The starting design is a 75-residue minibinder with two strands and a helix, and the prediction finds no settled way for it to sit on its target, an arsenate reductase from Actinomycetes. Nothing here is measured in a lab: every structure and outcome is computed.

Target sequence: MADDDWVPEACTLPTIEQPLRREEFDDLFAQDVISVAHESAQEVRLELRADADVAARAAGLAAKETGCCSFFTFELIITDGKVSLVISTGPAHEPVLAALRARAESRIGSGG

Starting design: NKHLSLRMLMLPFIELTTSKNKKGNPVYTLRITATPYYVEVETEEEAEEEARYILEYKIKIPKSIVKYIFKNHVQ

Each mutant is compared with the parent sequence, meaning the best design up to that point. Residues belong to the binder unless identified as the target's.

## Mutant 1: A34S

What does A34S do in the second strand? It is predicted to weaken binding. Serine adds a hydroxyl to a small nonpolar side chain, but neither version docks reliably, so contacts cannot explain the loss.

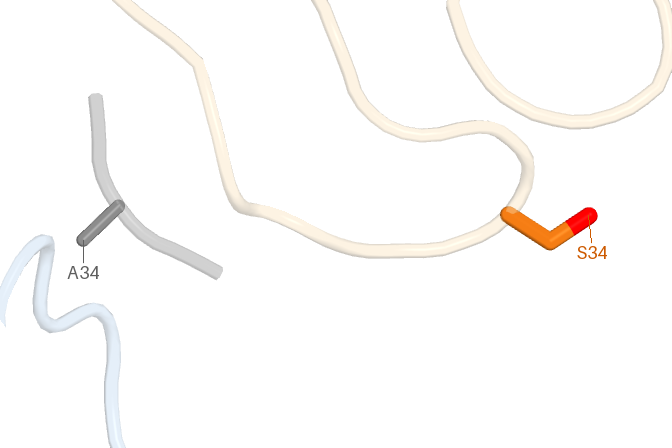
A34S, with the old binder overlaid on the new pose, the old side chain gray and the new one orange; target residues, blue in these close-ups, are too distant to appear here. Each close-up shows one of several predicted models, with close polar atoms joined by dashes; a bond that most other predictions lack is treated as absent in the text.

## Mutant 2: L4K and A34S

What if A34S is paired with L4K, which puts a positive charge in a loop? The pair comes out behind in the prediction. Placement remains uncertain, and adding the lysine does not rescue the serine mutant.

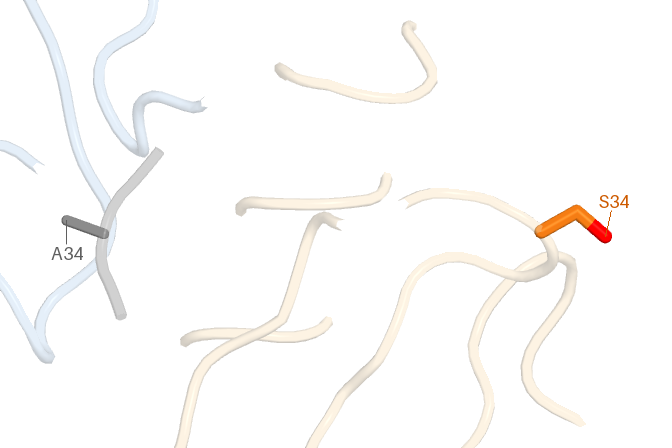
A34S in the double mutant, with the old binder overlaid on the new pose and no target residue near enough to draw.

## Mutant 3: R7Y and E44Y

How do R7Y in the first strand and E44Y in the helix fare? Together they are expected to hurt. Two charged side chains become aromatic without giving the binder a definite seat, and their effects cannot be separated.

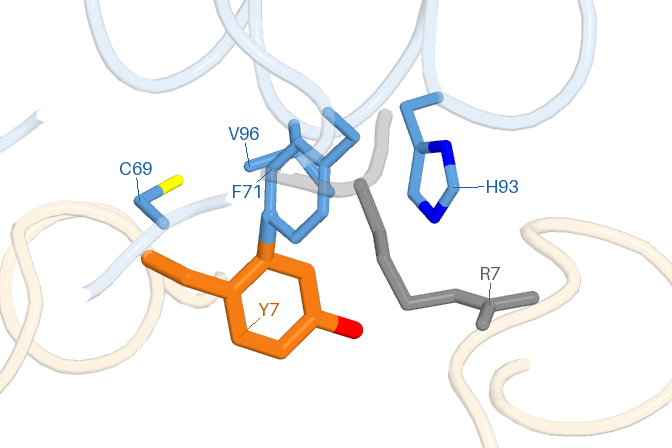
R7Y with target C69, F71, H93 and V96, the old binder overlaid on the new pose.

## Mutant 4: L4K

What does L4K do alone? Predicted binding is about the same, and the parent sequence stays. K4 makes no consistent contact with the target, and the result suggests that A34S accounts for the loss when the two are combined.

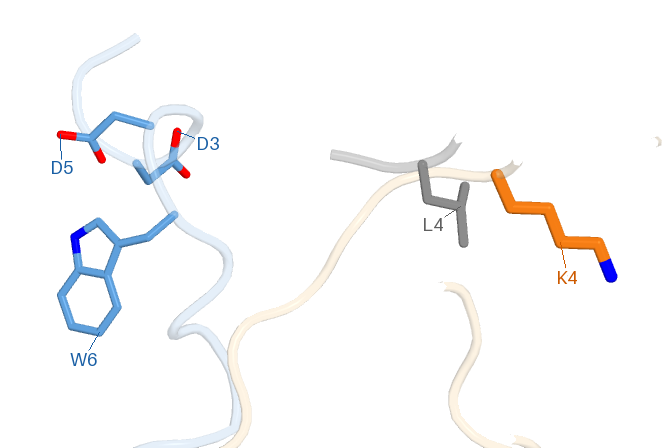
L4K with target D3, D5 and W6.

## Mutant 5: K23R and N25E

What follows from K23R in a loop and N25E in the second strand? This mutant is predicted to bind more weakly. One change keeps a positive charge and the other adds a negative one, but without a dependable pose the cause is unclear.

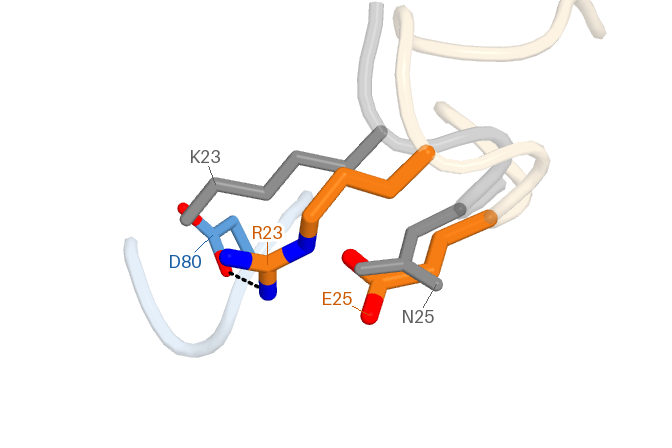
N25E and K23R with target D80.

## Mutant 6: L4Q and I32N

How does the binder respond to L4Q with I32N? It falls behind in the prediction. Both changes replace hydrophobic side chains with polar amides, in the loop and second strand respectively. Losing nonpolar surface may matter, though there are no reliable contacts to confirm it.

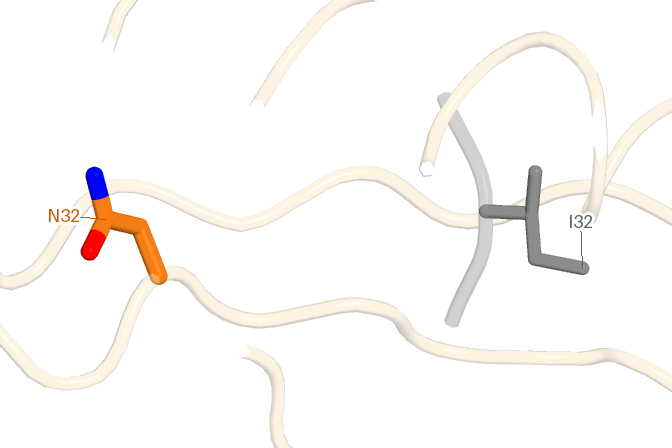
I32N, with the old binder overlaid on the new pose and no target residue in drawing range.

## Mutant 7: T33Q and A34Y

What happens when T33Q and A34Y enlarge neighboring side chains in the second strand? Binding is predicted to weaken. The binder still lacks a clear position, and neither change can be singled out.

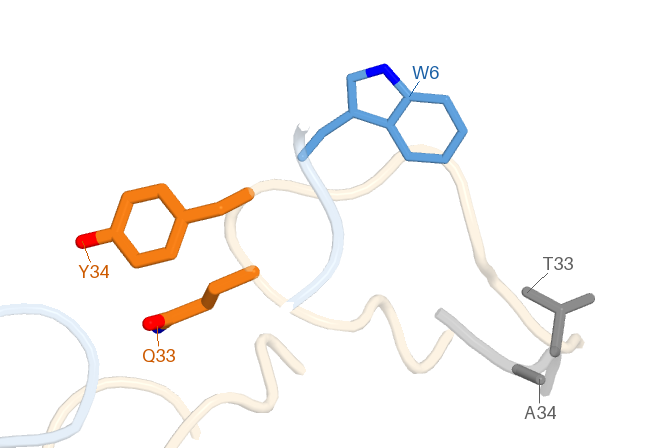
A34Y and T33Q with target W6, the old binder overlaid on the new pose.

## Mutant 8: T33L

What is the effect of T33L? It is expected to hurt. Leucine removes a hydroxyl and the beta-branching that suits strands, a possible cost that the uncertain docking leaves unconfirmed.

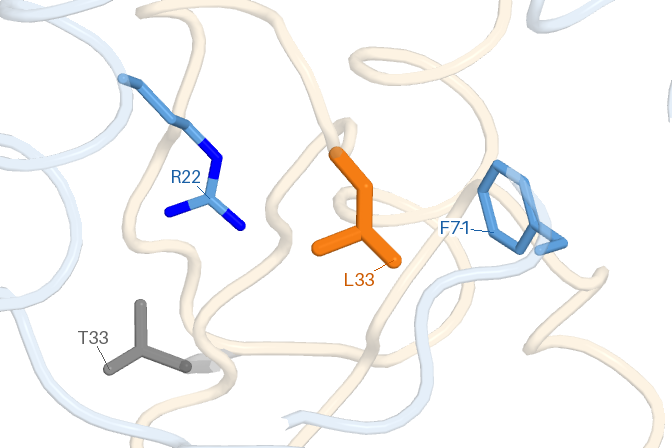
T33L with target R22 and F71, the old binder overlaid on the new pose.

## Mutant 9: R7S

How does R7S affect the design? It comes out about level in the prediction and is not kept. Trading a long, positive side chain for a small polar one leaves the binder's placement unresolved.

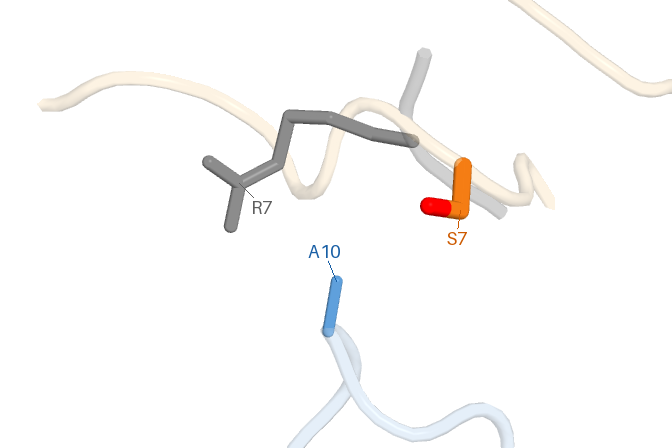
R7S with target A10, the old binder overlaid on the new pose.

## Mutant 10: E44M

What does E44M do in the helix? It is predicted to weaken binding. Both mutants that replace this glutamate with an uncharged residue fall behind, but neither offers trustworthy contacts to show why.

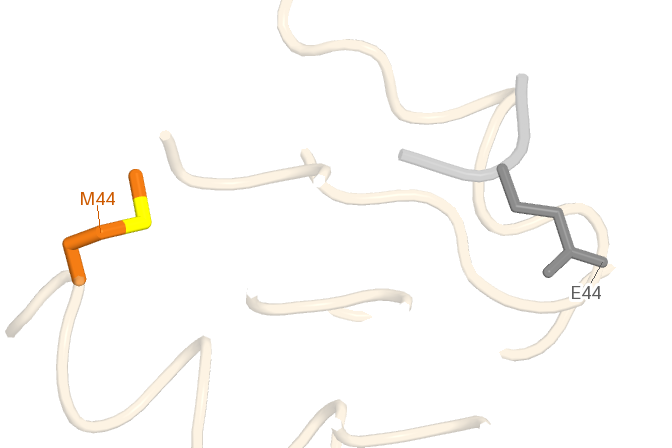
E44M, with the old binder overlaid on the new pose and no target residue close enough to show.

## Mutant 11: A34Q and I69T

Where do A34Q and I69T leave the design? They put it behind the parent sequence in the prediction. The second strand and the helix each exchange a nonpolar side chain for a polar one. No firm pose emerges to indicate which matters.

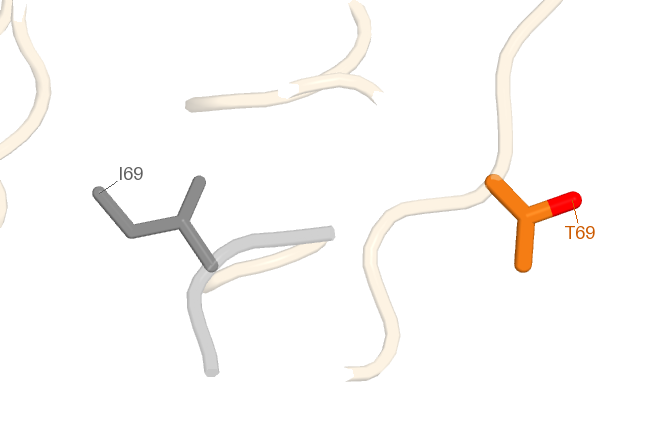
I69T, with the old binder overlaid on the new pose and no target residue near enough to draw.

## Mutant 12: M10W

What comes of M10W in the first strand? Predicted binding is essentially unchanged. A bulky aromatic ring settles the binder no better than flexible methionine, and the starting design remains the parent sequence.

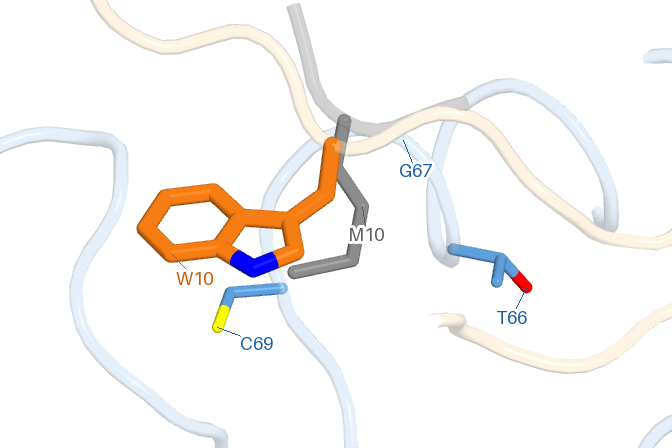
M10W with target T66, G67 and C69.

## Mutant 13: V27T and I59V

How do V27T in the second strand and I59V in the helix fare? They are predicted to strengthen binding greatly, and both are carried forward.

The binder now takes a defined position. Threonine is shaped much like valine but carries a hydroxyl, and T27 both rests against target T79 and hydrogen-bonds to it. V59, one carbon smaller than isoleucine, has no persistent target contact. The polar match at T27 plausibly helps align the strand, but neither change is tested alone, so the credit belongs to the pair.

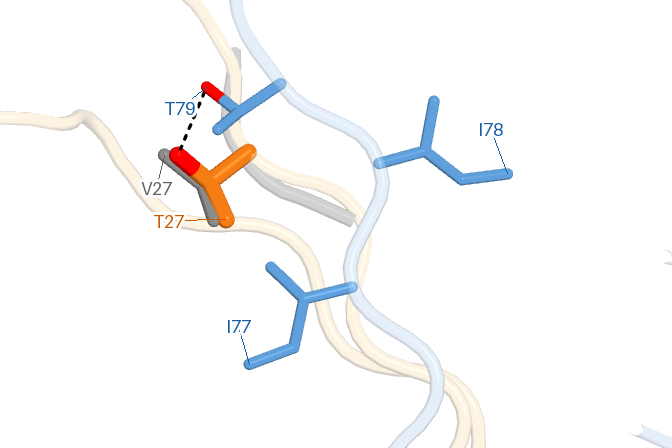
V27T with target I77, I78 and T79.

## Mutant 14: P26S

What does P26S do next to T27? The mutant is predicted to bind far more tightly and becomes the parent sequence.

Proline and serine both make a backbone hydrogen bond to target T79, so the local contact is preserved while the binder as a whole shifts. In the helix, V59 now meets target K64, and K63 lies against target A56 and G60. Meanwhile Y68 leaves target G60, and I69 leaves target A63. Proline's ring restricts the backbone and fits poorly in strands, so removing it may let the strand relax and the helix find a better seat.

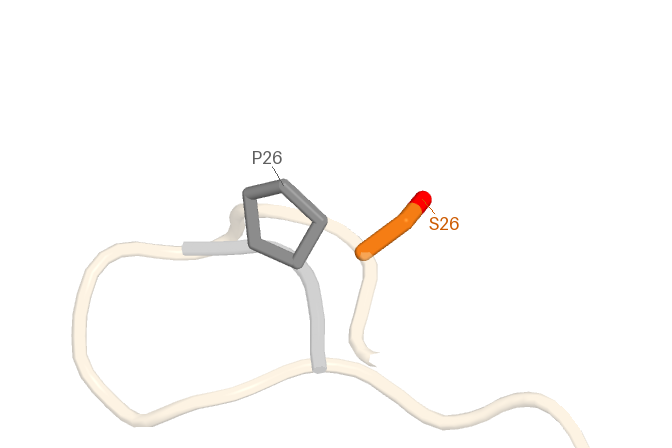
P26S, with the old binder overlaid on the new pose and no target residue in drawing range.

## Mutant 15: A34S

What does A34S do now that the binder is docked? It comes out far behind in the prediction.

In the parent sequence, A34 nestles against target T66. With serine there, the binder can no longer be placed with confidence. A likely reason is that the hydroxyl must shed water to enter a close nonpolar contact, without gaining a good hydrogen bond. Every earlier mutant that replaces A34 also falls behind, consistent with a preference for alanine.

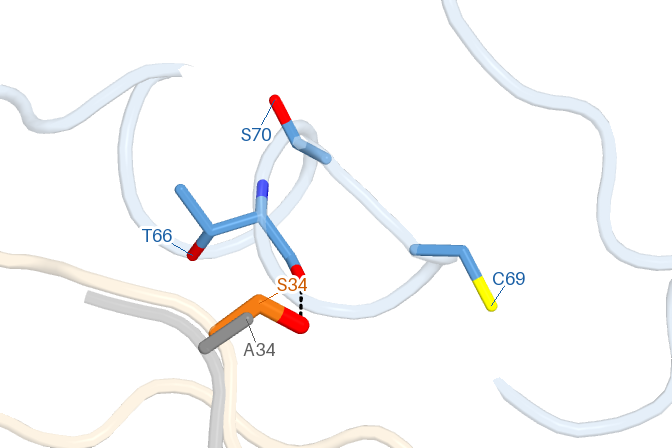
A34S with target T66, C69 and S70.

## Mutant 16: P36I

What happens when P36I replaces the second strand's other proline? It is expected to hurt a great deal.

Neither residue holds a contact with the target, so the effect appears indirect. P12 gains a contact with target G67, but K63 loses target G60, and F70 loses target A55 and I78. This proline may maintain a backbone shape that keeps the helix seated. Unlike at position 26, its rigidity seems useful.

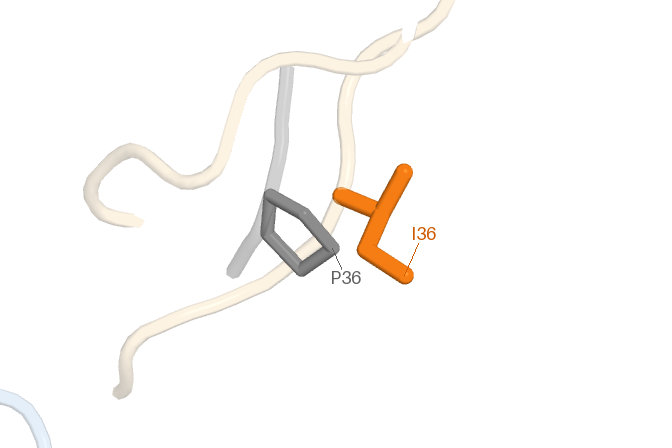
P36I, with no target residue close enough to show.

## Mutant 17: P62A

How does P62A in the helix affect the design? It is predicted to strengthen binding and joins the parent sequence.

P62 only grazes target A59 and A63, whereas A62 sits against target A59. Elsewhere along the helix, L55 gains contact with target K64, and V66 with target L76. Alanine favors helices and restores the backbone NH that proline lacks, so a more regular helix may be lying closer along the target's small side chains.

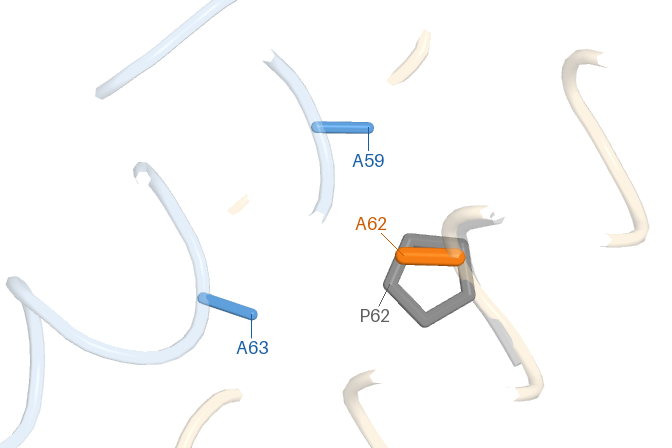
P62A with target A59 and A63.

## Mutant 18: T33L

What does T33L do in this parent sequence? The prediction is roughly a tie, so threonine stays.

Either side chain lies against target T73. V59 picks up target A63, while R31 loses target T73 and L55 loses target K64, and these differences may offset each other. The same change is expected to hurt in the starting design, a reminder that an outcome depends on the surrounding sequence.

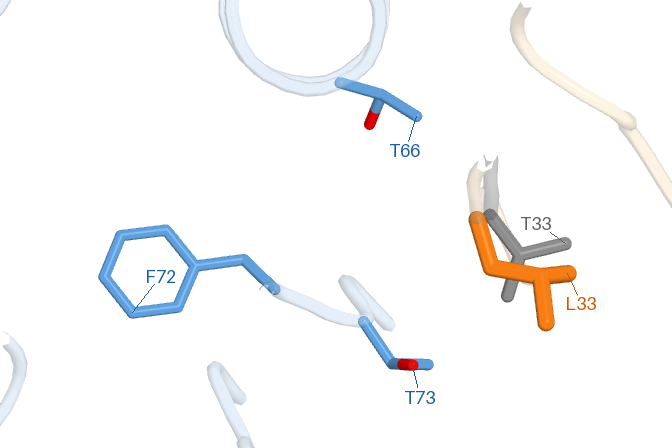
T33L with target T66, F72 and T73.

## Mutant 19: T29S and L30F

What do T29S and L30F do in the middle of the second strand? Together they are predicted to weaken binding, and neither is kept.

S29 retains threonine's contact with target E75 and adds a hydrogen bond to it. F30 keeps leucine's backbone pairing with target L76. However, R31 loses its packing against target E75, and both I32 and A62 lose target A59. The larger phenylalanine may push the surfaces apart, or serine may support the strand less well; the pair cannot distinguish these. An added hydrogen bond does not guarantee a better prediction.

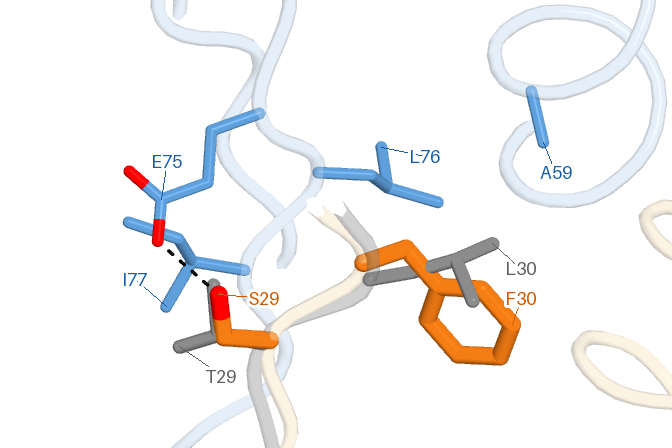
L30F and T29S with target A59, E75, L76 and I77.

## The final design

The best design is mutant 17, which carries P26S, V27T, I59V and P62A. It comes out far ahead of the start in the prediction, with a confidently modelled interface.

Final sequence: NKHLSLRMLMLPFIELTTSKNKKGNSTYTLRITATPYYVEVETEEEAEEEARYILEYKVKIAKSIVKYIFKNHVQ

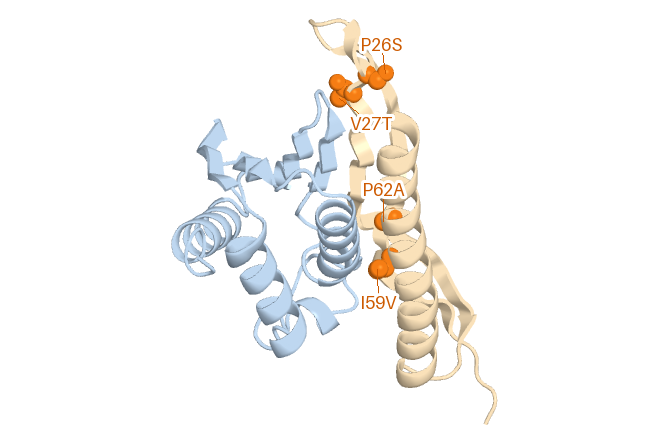
The whole final complex, with the target pale blue, the binder pale orange and the side chains that differ from the start as orange spheres.

## What this target wants

The predictions favor a binder that pairs a strand with the target's strand and lays a helix alongside. Y28, L30 and I32 form backbone hydrogen bonds with target I78, L76 and F74, respectively. One end of this pairing suits polar residues: N21, T27 and the backbone of S26 hydrogen-bond to target T79, while N21 and N25 hydrogen-bond to target D80 and K23 forms a salt bridge with it. The other end suits nonpolar residues, with I32 against target A59, A62 and A63, and the small A34 against target T66 and S70.

The helix supplies mostly nonpolar packing. L55 and V59 meet target K64, the small A62 fits against target A59, and K63 lies over target A56 and G60. V66, I69 and F70 together cover a hydrophobic patch that includes target A55, L76, I78 and V83, and K67 adds a salt bridge to target D53.

Among the changes tried, the predictions favor serine at 26 and alanine at 62 over proline, and T27 together with V59. They argue against replacing A34 with a polar residue, exchanging P36 for isoleucine, or combining T29S with L30F. Backbone shape appears to matter alongside side-chain chemistry, so each proline is best judged by where it sits.